# A minibinder against a YfiR family protein

## The binder's sheet on the target

The starting design was an 83-residue minibinder that laid three β-strands against a YfiR family protein from Novosphingobium. All structures and changes in binding described here came from computation, not experiment.

Target sequence: MRKPLLLHVLGSVLFAAGPVRAAPVDPNALKAAITLNLIRYIEIPDERGDGTIRLCVRRDLSAASQMARLNGRRLEKRTIAYRSIDDGAATGCDVVMLGEAGRSEVQRYRQQGRVIIGEGAGMLDTGATIGLLRTGNQIRFEINLKAAREAGVTISSKILRLAARVQQ

Starting design: MRIRKAPDGLPESDGALDYEAVKAAFEAGTLEIDGEAAGADPDVPVEVEDVSDVEFDGKTYVFLYVRYEQDGEVHRNVVAFVA

The predicted pose of the binder on its target:
């Protein structure tokens, strides 16, 4: 008995599961990586003049420890400044990552932070700026362009065209 | 790359990921990562509209922005790989 050739494995792609297959990745690490990637397409005014992007993460977010590893990361001429936050404490935040109970707090964070990112169906309807939906290694991201404009941030037209949905 | 065993790892040019080659292999259904198929379903056309990557925690995360049509609707997803 011989093991199948690697080339033959390439041809056996069809299950009826869907049009795309991907290798598994750590979901919390993936969430941190995609967040860093999306931030690269968002222009946030540097009103403090200190060159930071303040990434504020709710302590109860499952990926919080992975998100903390973004601290000090450079993005062109900006640097990620991570802050762990509790209920209602988003003053001065450029990006707020919602936790498990974050849907109930979106409007409060919009009054304090600029970009509000949450995971879950219908997240944009709560007023969040970006909604993420993850299934394995696949991510849908949706953008609330009106919320972004009200927060004074500019989202690259390139990433808007790649979004699963843009809410005007 | 995250494909530890493959002498046929993800395509590279000048020591960096070759986005066009990765896109082409994915769309053709011939891309493998860690011996697992990572390509498009040949019965449903999938277009890779863009590729990006980020380094995080010592690993390269590659994001393929895919578009496909299913049941008369257009869908857009990001497919992530660790390289």
């Amino acid at each position: 008995m011989r093991k199948p050739l690697l080339l033959h494995v390439l041809g056996s792609v069809l299950f009826a599961a869907g049009p795309v297959r991907a290798a598994p990745v750590d979901p919390n690490a993936l969430k941190a990586a995609i967040t860093l990637n999306l931030i690269r397409y968002i222009e946030i005014p540097d009103e403090r003049g200190d060159g930071t992007i303040r990434l504020c993460v709710r302590r109860d977010l499952s990926a919080a420890s992975q998100m903390a590893r973004l601290n000090g990361r450079r993005l062109e001429k900006r640097t990620i400044a991570y802050r762990s936050i509790d209920d209602g404490a988003a003053t001065g935040c450029d990006v707020v990552m919602l936790g498990e109970a974050g849907r109930s707090e979106v409007q409060r964070y919009r009054q304090q932070g600029r970009v509000i990112i949450g995971e879950g169906a219908g997240m944009l309807d709560t007023g969040a700026t970006i909604g993420l939906l993850r299934t394995g290694n696949q991510i849908r991201f949706e953008i609330n362009l009106k919320a972004a404009r009200e927060a004074g941030v500019t989202i690259s037209s390139k990433i808007l065209r790649l979004a699963a949905r843009v809410q005007q | 790359m995250r494909i530890r065993k493959a002498p046929d790892g993800l395509p590279e040019s000048d020591g960096a990921l070759d986005y066009e080659a990765v896109k082409a292999a994915f769309e053709a259904g011939t891309l493998e990562i860690d011996g697992e198929a990572a390509g498009a379903d040949p019965d449903v056309p999938v277009e890779v509209e863009d590729v990006s990557d980020v380094e995080f925690d010592g690993k390269t995360y590659v994001f393929l922005y895919v578009r496909y049509e299913q049941d008369g609707e257009v869908h857009r997803n990001v497919v992530a790989f660790v390289a």

Binder strand 4 ran along the target's helices, placing its Phe56 between two of them. Strand 5 presented a row of aromatic side chains, and strand 6 formed backbone hydrogen bonds with target Asn137 and Ile139. Each variant was made by editing the running best binder, initially this design, and was compared with it.

## The sheet face and its margins

Variant 1 was Glu49Asp/Asp50Ser. Both original residues rested on target Leu162, and the aspartate formed a salt bridge with target Lys158. Affinity was expected to stay about the same, so the starting design remained. The serine still met the leucine, while binder Asp49 only grazed it. The lost salt bridge may have been worth little, as is common near solvent.

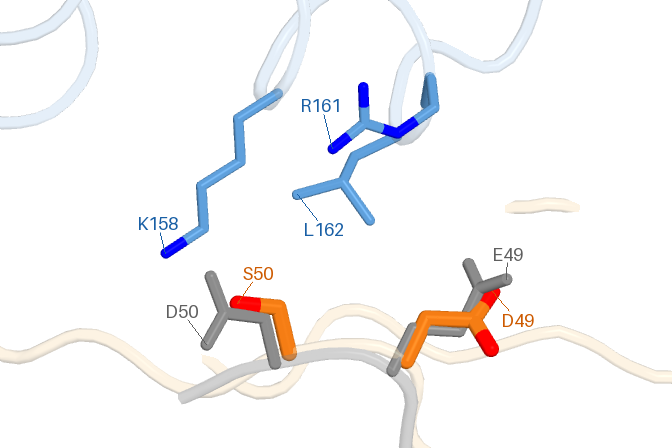
Glu49Asp/Asp50Ser, with old side chains in gray, new ones in orange, and target Lys158, Arg161 and Leu162 in blue. In every panel, a dashed line is a polar contact in that particular model; a bond that most other predictions lack is treated as absent in the text.

Variant 2 combined Tyr61Ala/Arg76Trp/Val78Leu. The tyrosine had covered target Ala29, Leu30 and Ala33. The arginine had hydrogen-bonded to the backbone of target Arg161 and touched Leu162 and Ala163, while the valine had met target Ile139 and Phe141. These edits were expected to reduce affinity greatly. No reliable bound arrangement emerged, so contacts could not explain the loss.

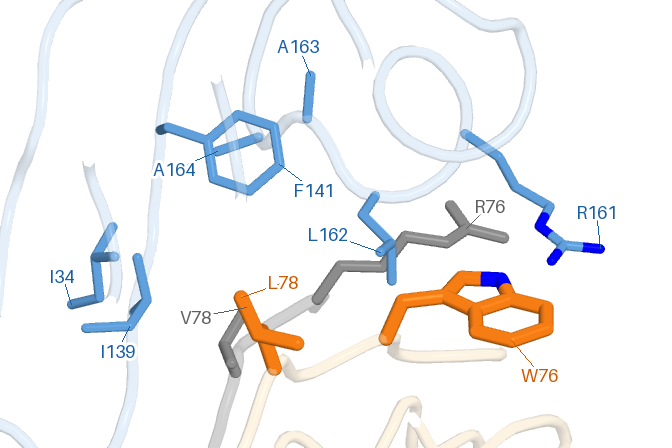
Arg76Trp and Val78Leu near target Ile139, Phe141, Arg161 and Leu162.

In variant 3, Glu32Lys/Phe63Ala/Val82Leu, the glutamate had lacked a stable partner, the phenylalanine had contacted target Leu30, Ala33, Ile34 and Asn37, and the valine had touched target Val25. Predicted affinity hardly moved, and the edits were dropped. The alanine only brushed target Ile34, and the other new residues made no lasting contact. Hydrogen bonds to target Asn37 and Arg40 disappeared, but fresh packing on target Pro19, Ala23 and Leu36 may have compensated.

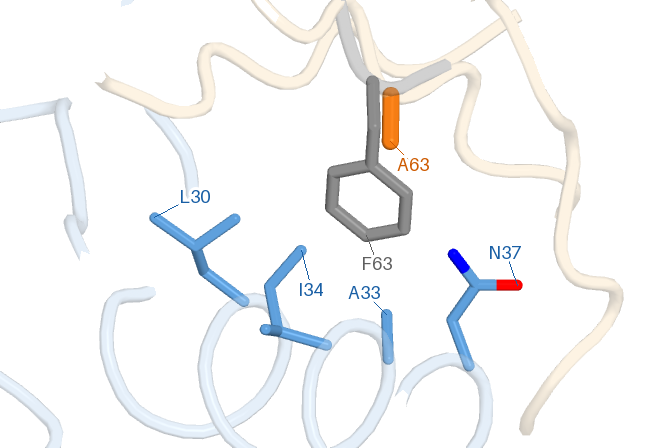
Phe63Ala beside target Leu30, Ala33, Ile34 and Asn37.

Variant 4, Phe26Leu/Asp53Arg, replaced a helix residue touching target Val20 and a strand residue whose backbone hydrogen-bonded to target Arg40. The pair was expected to enhance affinity and became the running best. The leucine made no stable contact, and the arginine kept the backbone bond. The binder shifted, leaving target Pro19 while gaining a hydrogen bond to target Gln138 and packing on Leu36. This new seating may have helped, but neither edit could be credited alone.

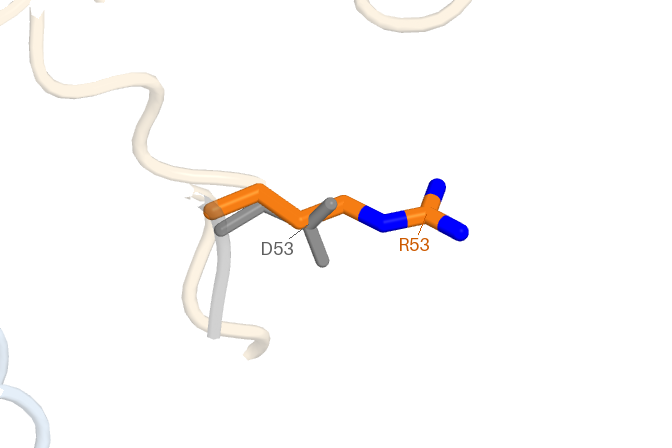
Asp53Arg, with no target residue near enough to be drawn.

## Around target Phe141 and Leu162

Variant 5 was Asp41Glu/Tyr65Phe. The loop aspartate now had no steady partner, while the tyrosine hydrogen-bonded to target Asn37 and lay against Phe141 and Leu162. A large reduction in affinity was expected. In a shifted pose, the glutamate remained free, and the phenylalanine lost the hydrogen bond but added target Ile159 to its packing. These contacts did not explain so large a loss.

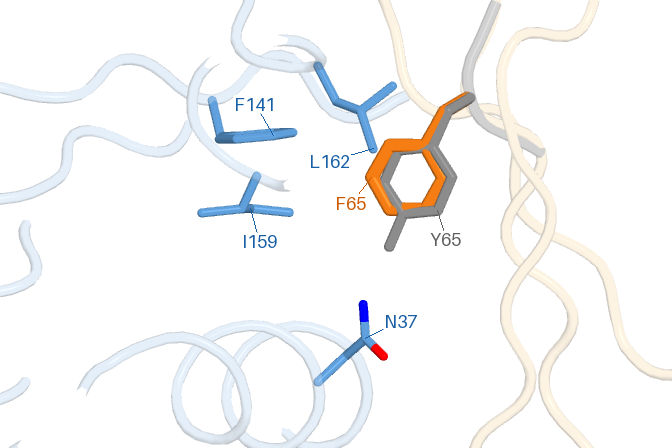
Tyr65Phe among target Asn37, Phe141, Ile159 and Leu162.

Variant 6, Ala21Thr/Tyr65Phe, paired the same tyrosine edit with one at a helix alanine that had no stable contact. It was expected to reduce affinity. The phenylalanine packed as in variant 5, and the threonine reached target Val20. The binder moved, gaining contacts at target Val20 and Ala22 but losing hydrogen bonds to target Gln138 and Asn37, possibly a poor exchange.

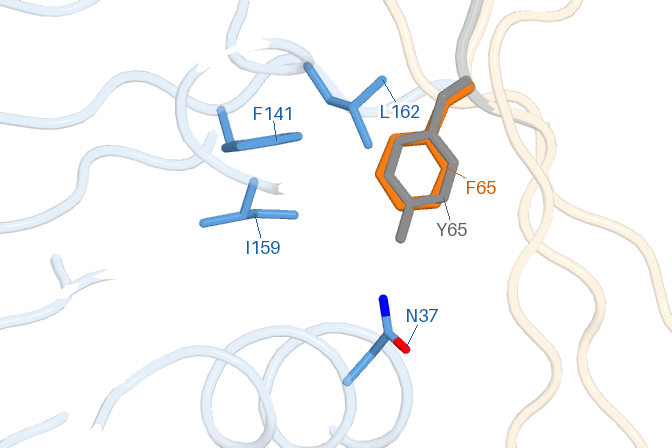
Tyr65Phe in variant 6, with target Asn37, Phe141, Ile159 and Leu162.

Variant 7 introduced Ala37Val/Tyr61Pro/Arg76Gln. The alanine's backbone had bonded to target Gln138, the tyrosine had covered target Leu30 and Ala33, and the arginine had engaged target Arg161 through Ala163. The combination was expected to reduce affinity sharply. Valine and proline made only glancing contacts, and glutamine kept the bond to target Arg161 but lost Leu162. Proline lacks a backbone NH and suits strands poorly, so it may have disturbed the sheet as well as removing the aromatic ring.

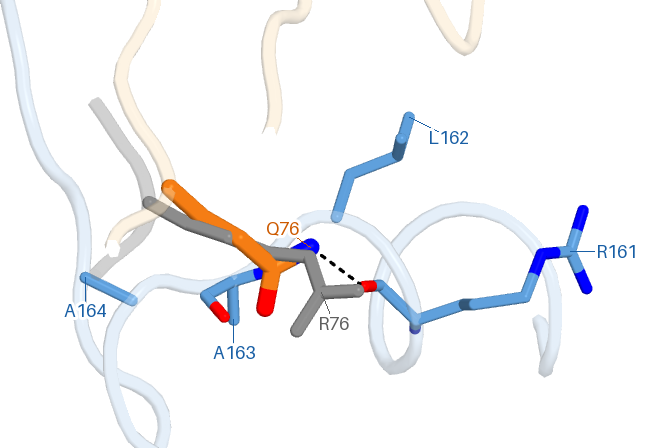
Arg76Gln beside target Arg161, Leu162, Ala163 and Ala164.

Variant 8, Asp18Thr/Lys23Arg/Tyr65Phe, changed two residues without steady contacts and, again, the tyrosine bonded to target Asn37. Enhanced affinity was expected, and this became the running best. Threonine and arginine stayed unengaged, while phenylalanine met target Phe141, Ile159 and Leu162. A nonpolar ring suits such neighbors, but the same contacts had appeared in both earlier Tyr65Phe variants. The difference presumably lay in the accompanying edits, which here left the pose in place.

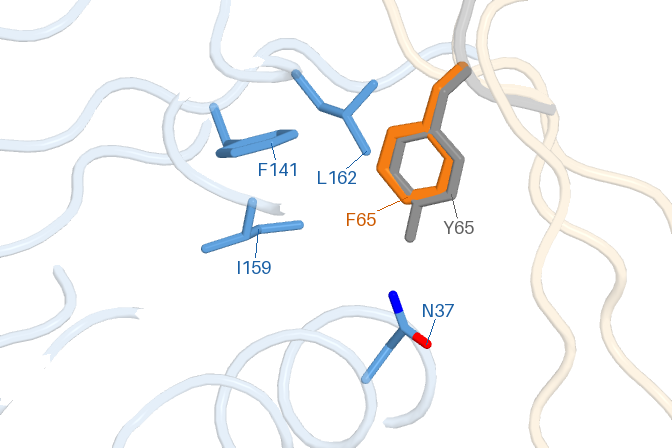
Tyr65Phe in variant 8, surrounded by target Asn37, Phe141, Ile159 and Leu162.

## The target's strand and nearby loops

Variant 9 was Leu10Ile/Phe65Asn/Ala80Gln. The leucine had touched target Pro24, and the phenylalanine had covered the nonpolar patch just described. The alanine had met target Leu30 and bonded through its backbone to target Asn137. The edits were expected to reduce affinity substantially. The binder shifted, with isoleucine skimming target Arg21 and Ala22 and glutamine moving to target Gln138 and Ile139. Asparagine bonded to the backbone of target Arg161 but abandoned Phe141 and Ile159. Lost nonpolar packing and altered strand pairing were both plausible causes.

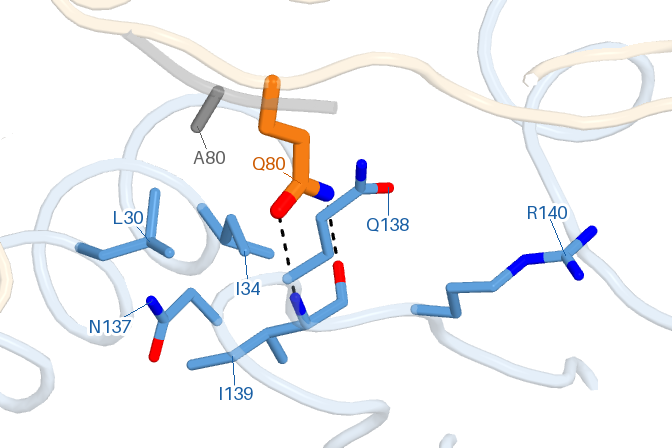
Ala80Gln near target Leu30, Asn137, Gln138 and Ile139.

In variant 10, Leu10Val/Glu36Lys/Gly39Pro, the leucine on target Pro24 changed along with two loop residues that had grazed target Gln138. Affinity was expected to be much reduced. Valine and proline held no stable contact, lysine still only grazed the glutamine, and the pose shifted, bringing other binder residues onto it. Replacing flexible glycine with proline may have reshaped the loop, though its effect was not isolated.

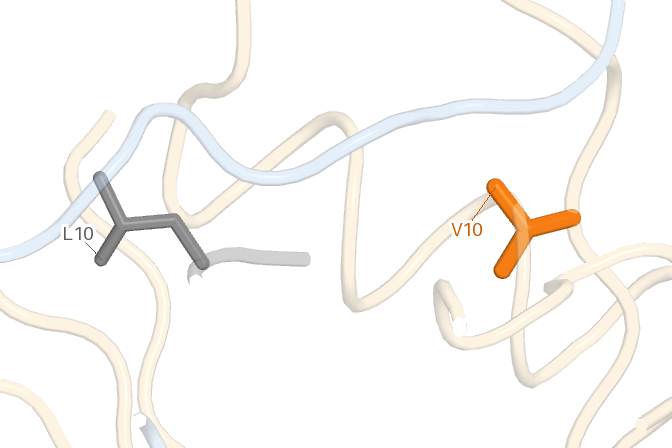
Leu10Val, with the old binder overlaid on the new pose and no target residue near enough to be drawn.

## The aromatic side chains and their neighbors

Variant 11, Phe63Leu/Arg76Glu, altered the ring lying on target Leu30, Ala33, Ile34 and Asn37, and the arginine bonded to target Arg161. It was expected to reduce affinity greatly. The pose changed, leucine kept only target Asn37, and glutamate found no steady partner. A carboxylate cannot donate a hydrogen bond to a backbone carbonyl as arginine can, which probably contributed.

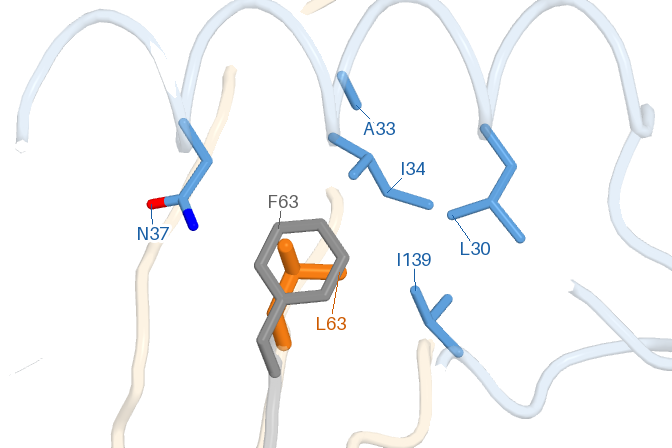
Phe63Leu facing target Leu30, Ala33, Ile34, Asn37 and Ile139.

Variant 12 carried Asp8Ala/Leu10Ile/Phe65Pro. The aspartate had brushed target Arg21, the leucine had met target Pro24, and the ring had touched target Phe141, Ile159 and Leu162. A steep reduction in affinity was expected. In the shifted complex, alanine and isoleucine had no lasting contacts, and proline retained only target Leu162. Proline probably left the patch poorly covered and strained the binder's strand.

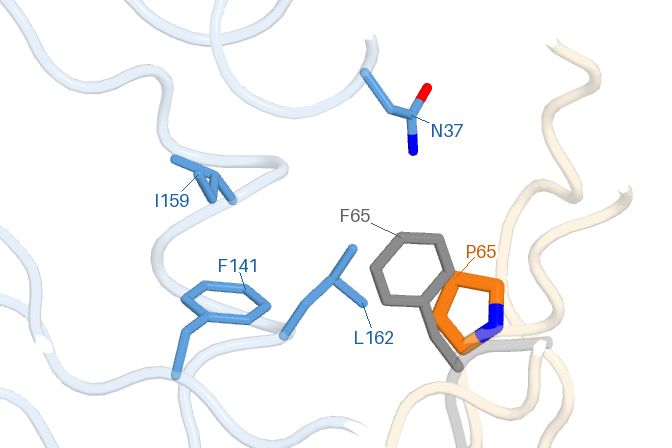
Phe65Pro with target Asn37, Phe141, Ile159 and Leu162.

Variant 13 was Phe56Asn/Tyr61Met. The phenylalanine had nestled among target Ala29, Ala32, Gln66, Arg69 and Leu70, and the tyrosine had covered target Ala29, Leu30 and Ala33. This pair was expected to reduce affinity severely. Although the binder moved, methionine kept the tyrosine's partners and added target Val25, whereas asparagine made only faint contacts. The likelier cause was therefore the small polar residue left between the target's helices.

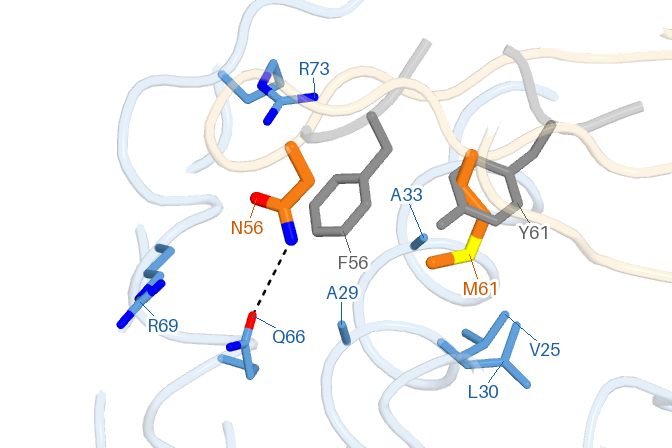
Phe56Asn/Tyr61Met near target Val25, Ala29, Leu30, Ala33, Gln66 and Arg69.

Variant 14, Leu10Tyr/Arg53Ala/Ala80Ser, replaced the leucine on target Pro24, the arginine bonded to target Arg40, and the alanine at target Leu30 and Asn137. No clear change in affinity was expected, and the running best stood. Tyrosine reached both target Pro24 and Asn137, while serine traded packing on target Leu30 for another hydrogen bond to Asn137. Binder Ala53 kept the backbone bond, suggesting that arginine's side chain was dispensable there.

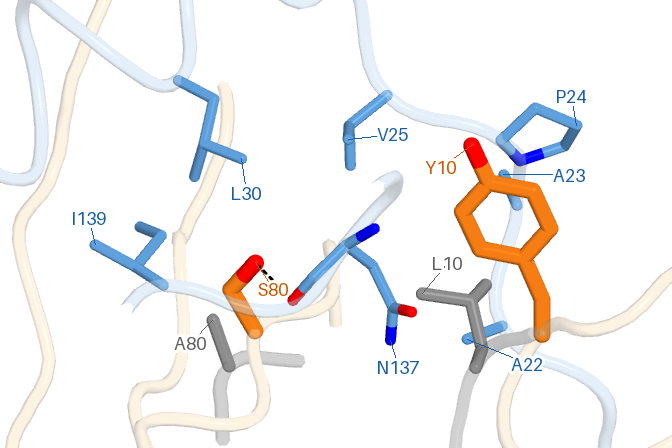
Leu10Tyr and Ala80Ser beside target Pro24, Leu30 and Asn137.

Variant 15 combined Glu55Asp/Phe63Leu/Ala80Val. The glutamate's backbone had bonded to target Arg73, the ring had spanned the target helix from Leu30 to Asn37, and the alanine had met target Leu30 and Asn137. Expected affinity was essentially unchanged, and the edits were not kept. Aspartate lost the bond, leucine touched target Ile34 and Asn37, and valine preserved the alanine's packing and strand pairing. Leucine's acceptability here pointed toward Arg76Glu as the main problem in variant 11.

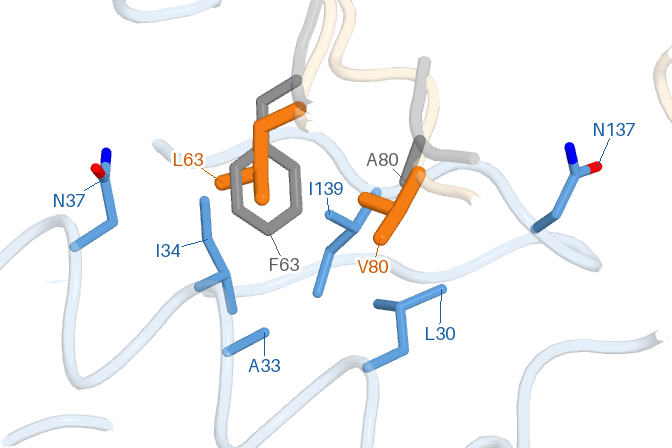
Phe63Leu and Ala80Val with target Leu30, Ile34, Asn37 and Asn137.

## The whole interface

The overall best was variant 8, carrying Asp18Thr/Lys23Arg/Phe26Leu/Asp53Arg/Tyr65Phe. Together these edits were expected to enhance affinity greatly over the starting design, and the interface was modelled with confidence.

Final design: MRIRKAPDGLPESDGALTYEAVRAALEAGTLEIDGEAAGADPDVPVEVEDVSRVEFDGKTYVFLFVRYEQDGEVHRNVVAFVA

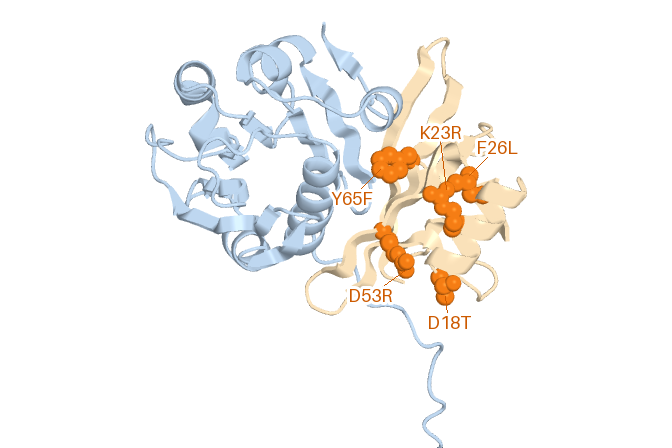
The final complex, with the target pale blue, the binder pale orange, and side chains that differ from the start as orange spheres.

For this target, the predictions favored an intact sheet bearing large, mostly nonpolar side chains: binder Phe56 between the helices, Tyr61 over target Leu30 and Ala33, and an aromatic residue at binder position 65 against target Phe141 and Leu162. They also favored keeping binder Arg76 by the backbone of target Arg161, binder Val78 paired with target Ile139, and a small residue at binder position 80 paired with target Asn137. Binder positions 49, 50, 53 and 63 appeared more forgiving.

The predictions disfavored variants with proline in strand 5, small polar replacements for the rings at binder positions 56 and 65, an acid at 76, or a long side chain at 80. Because edits always came in groups, these preferences remained inferences, and even residues with no steady target contact appeared to influence how the binder sat.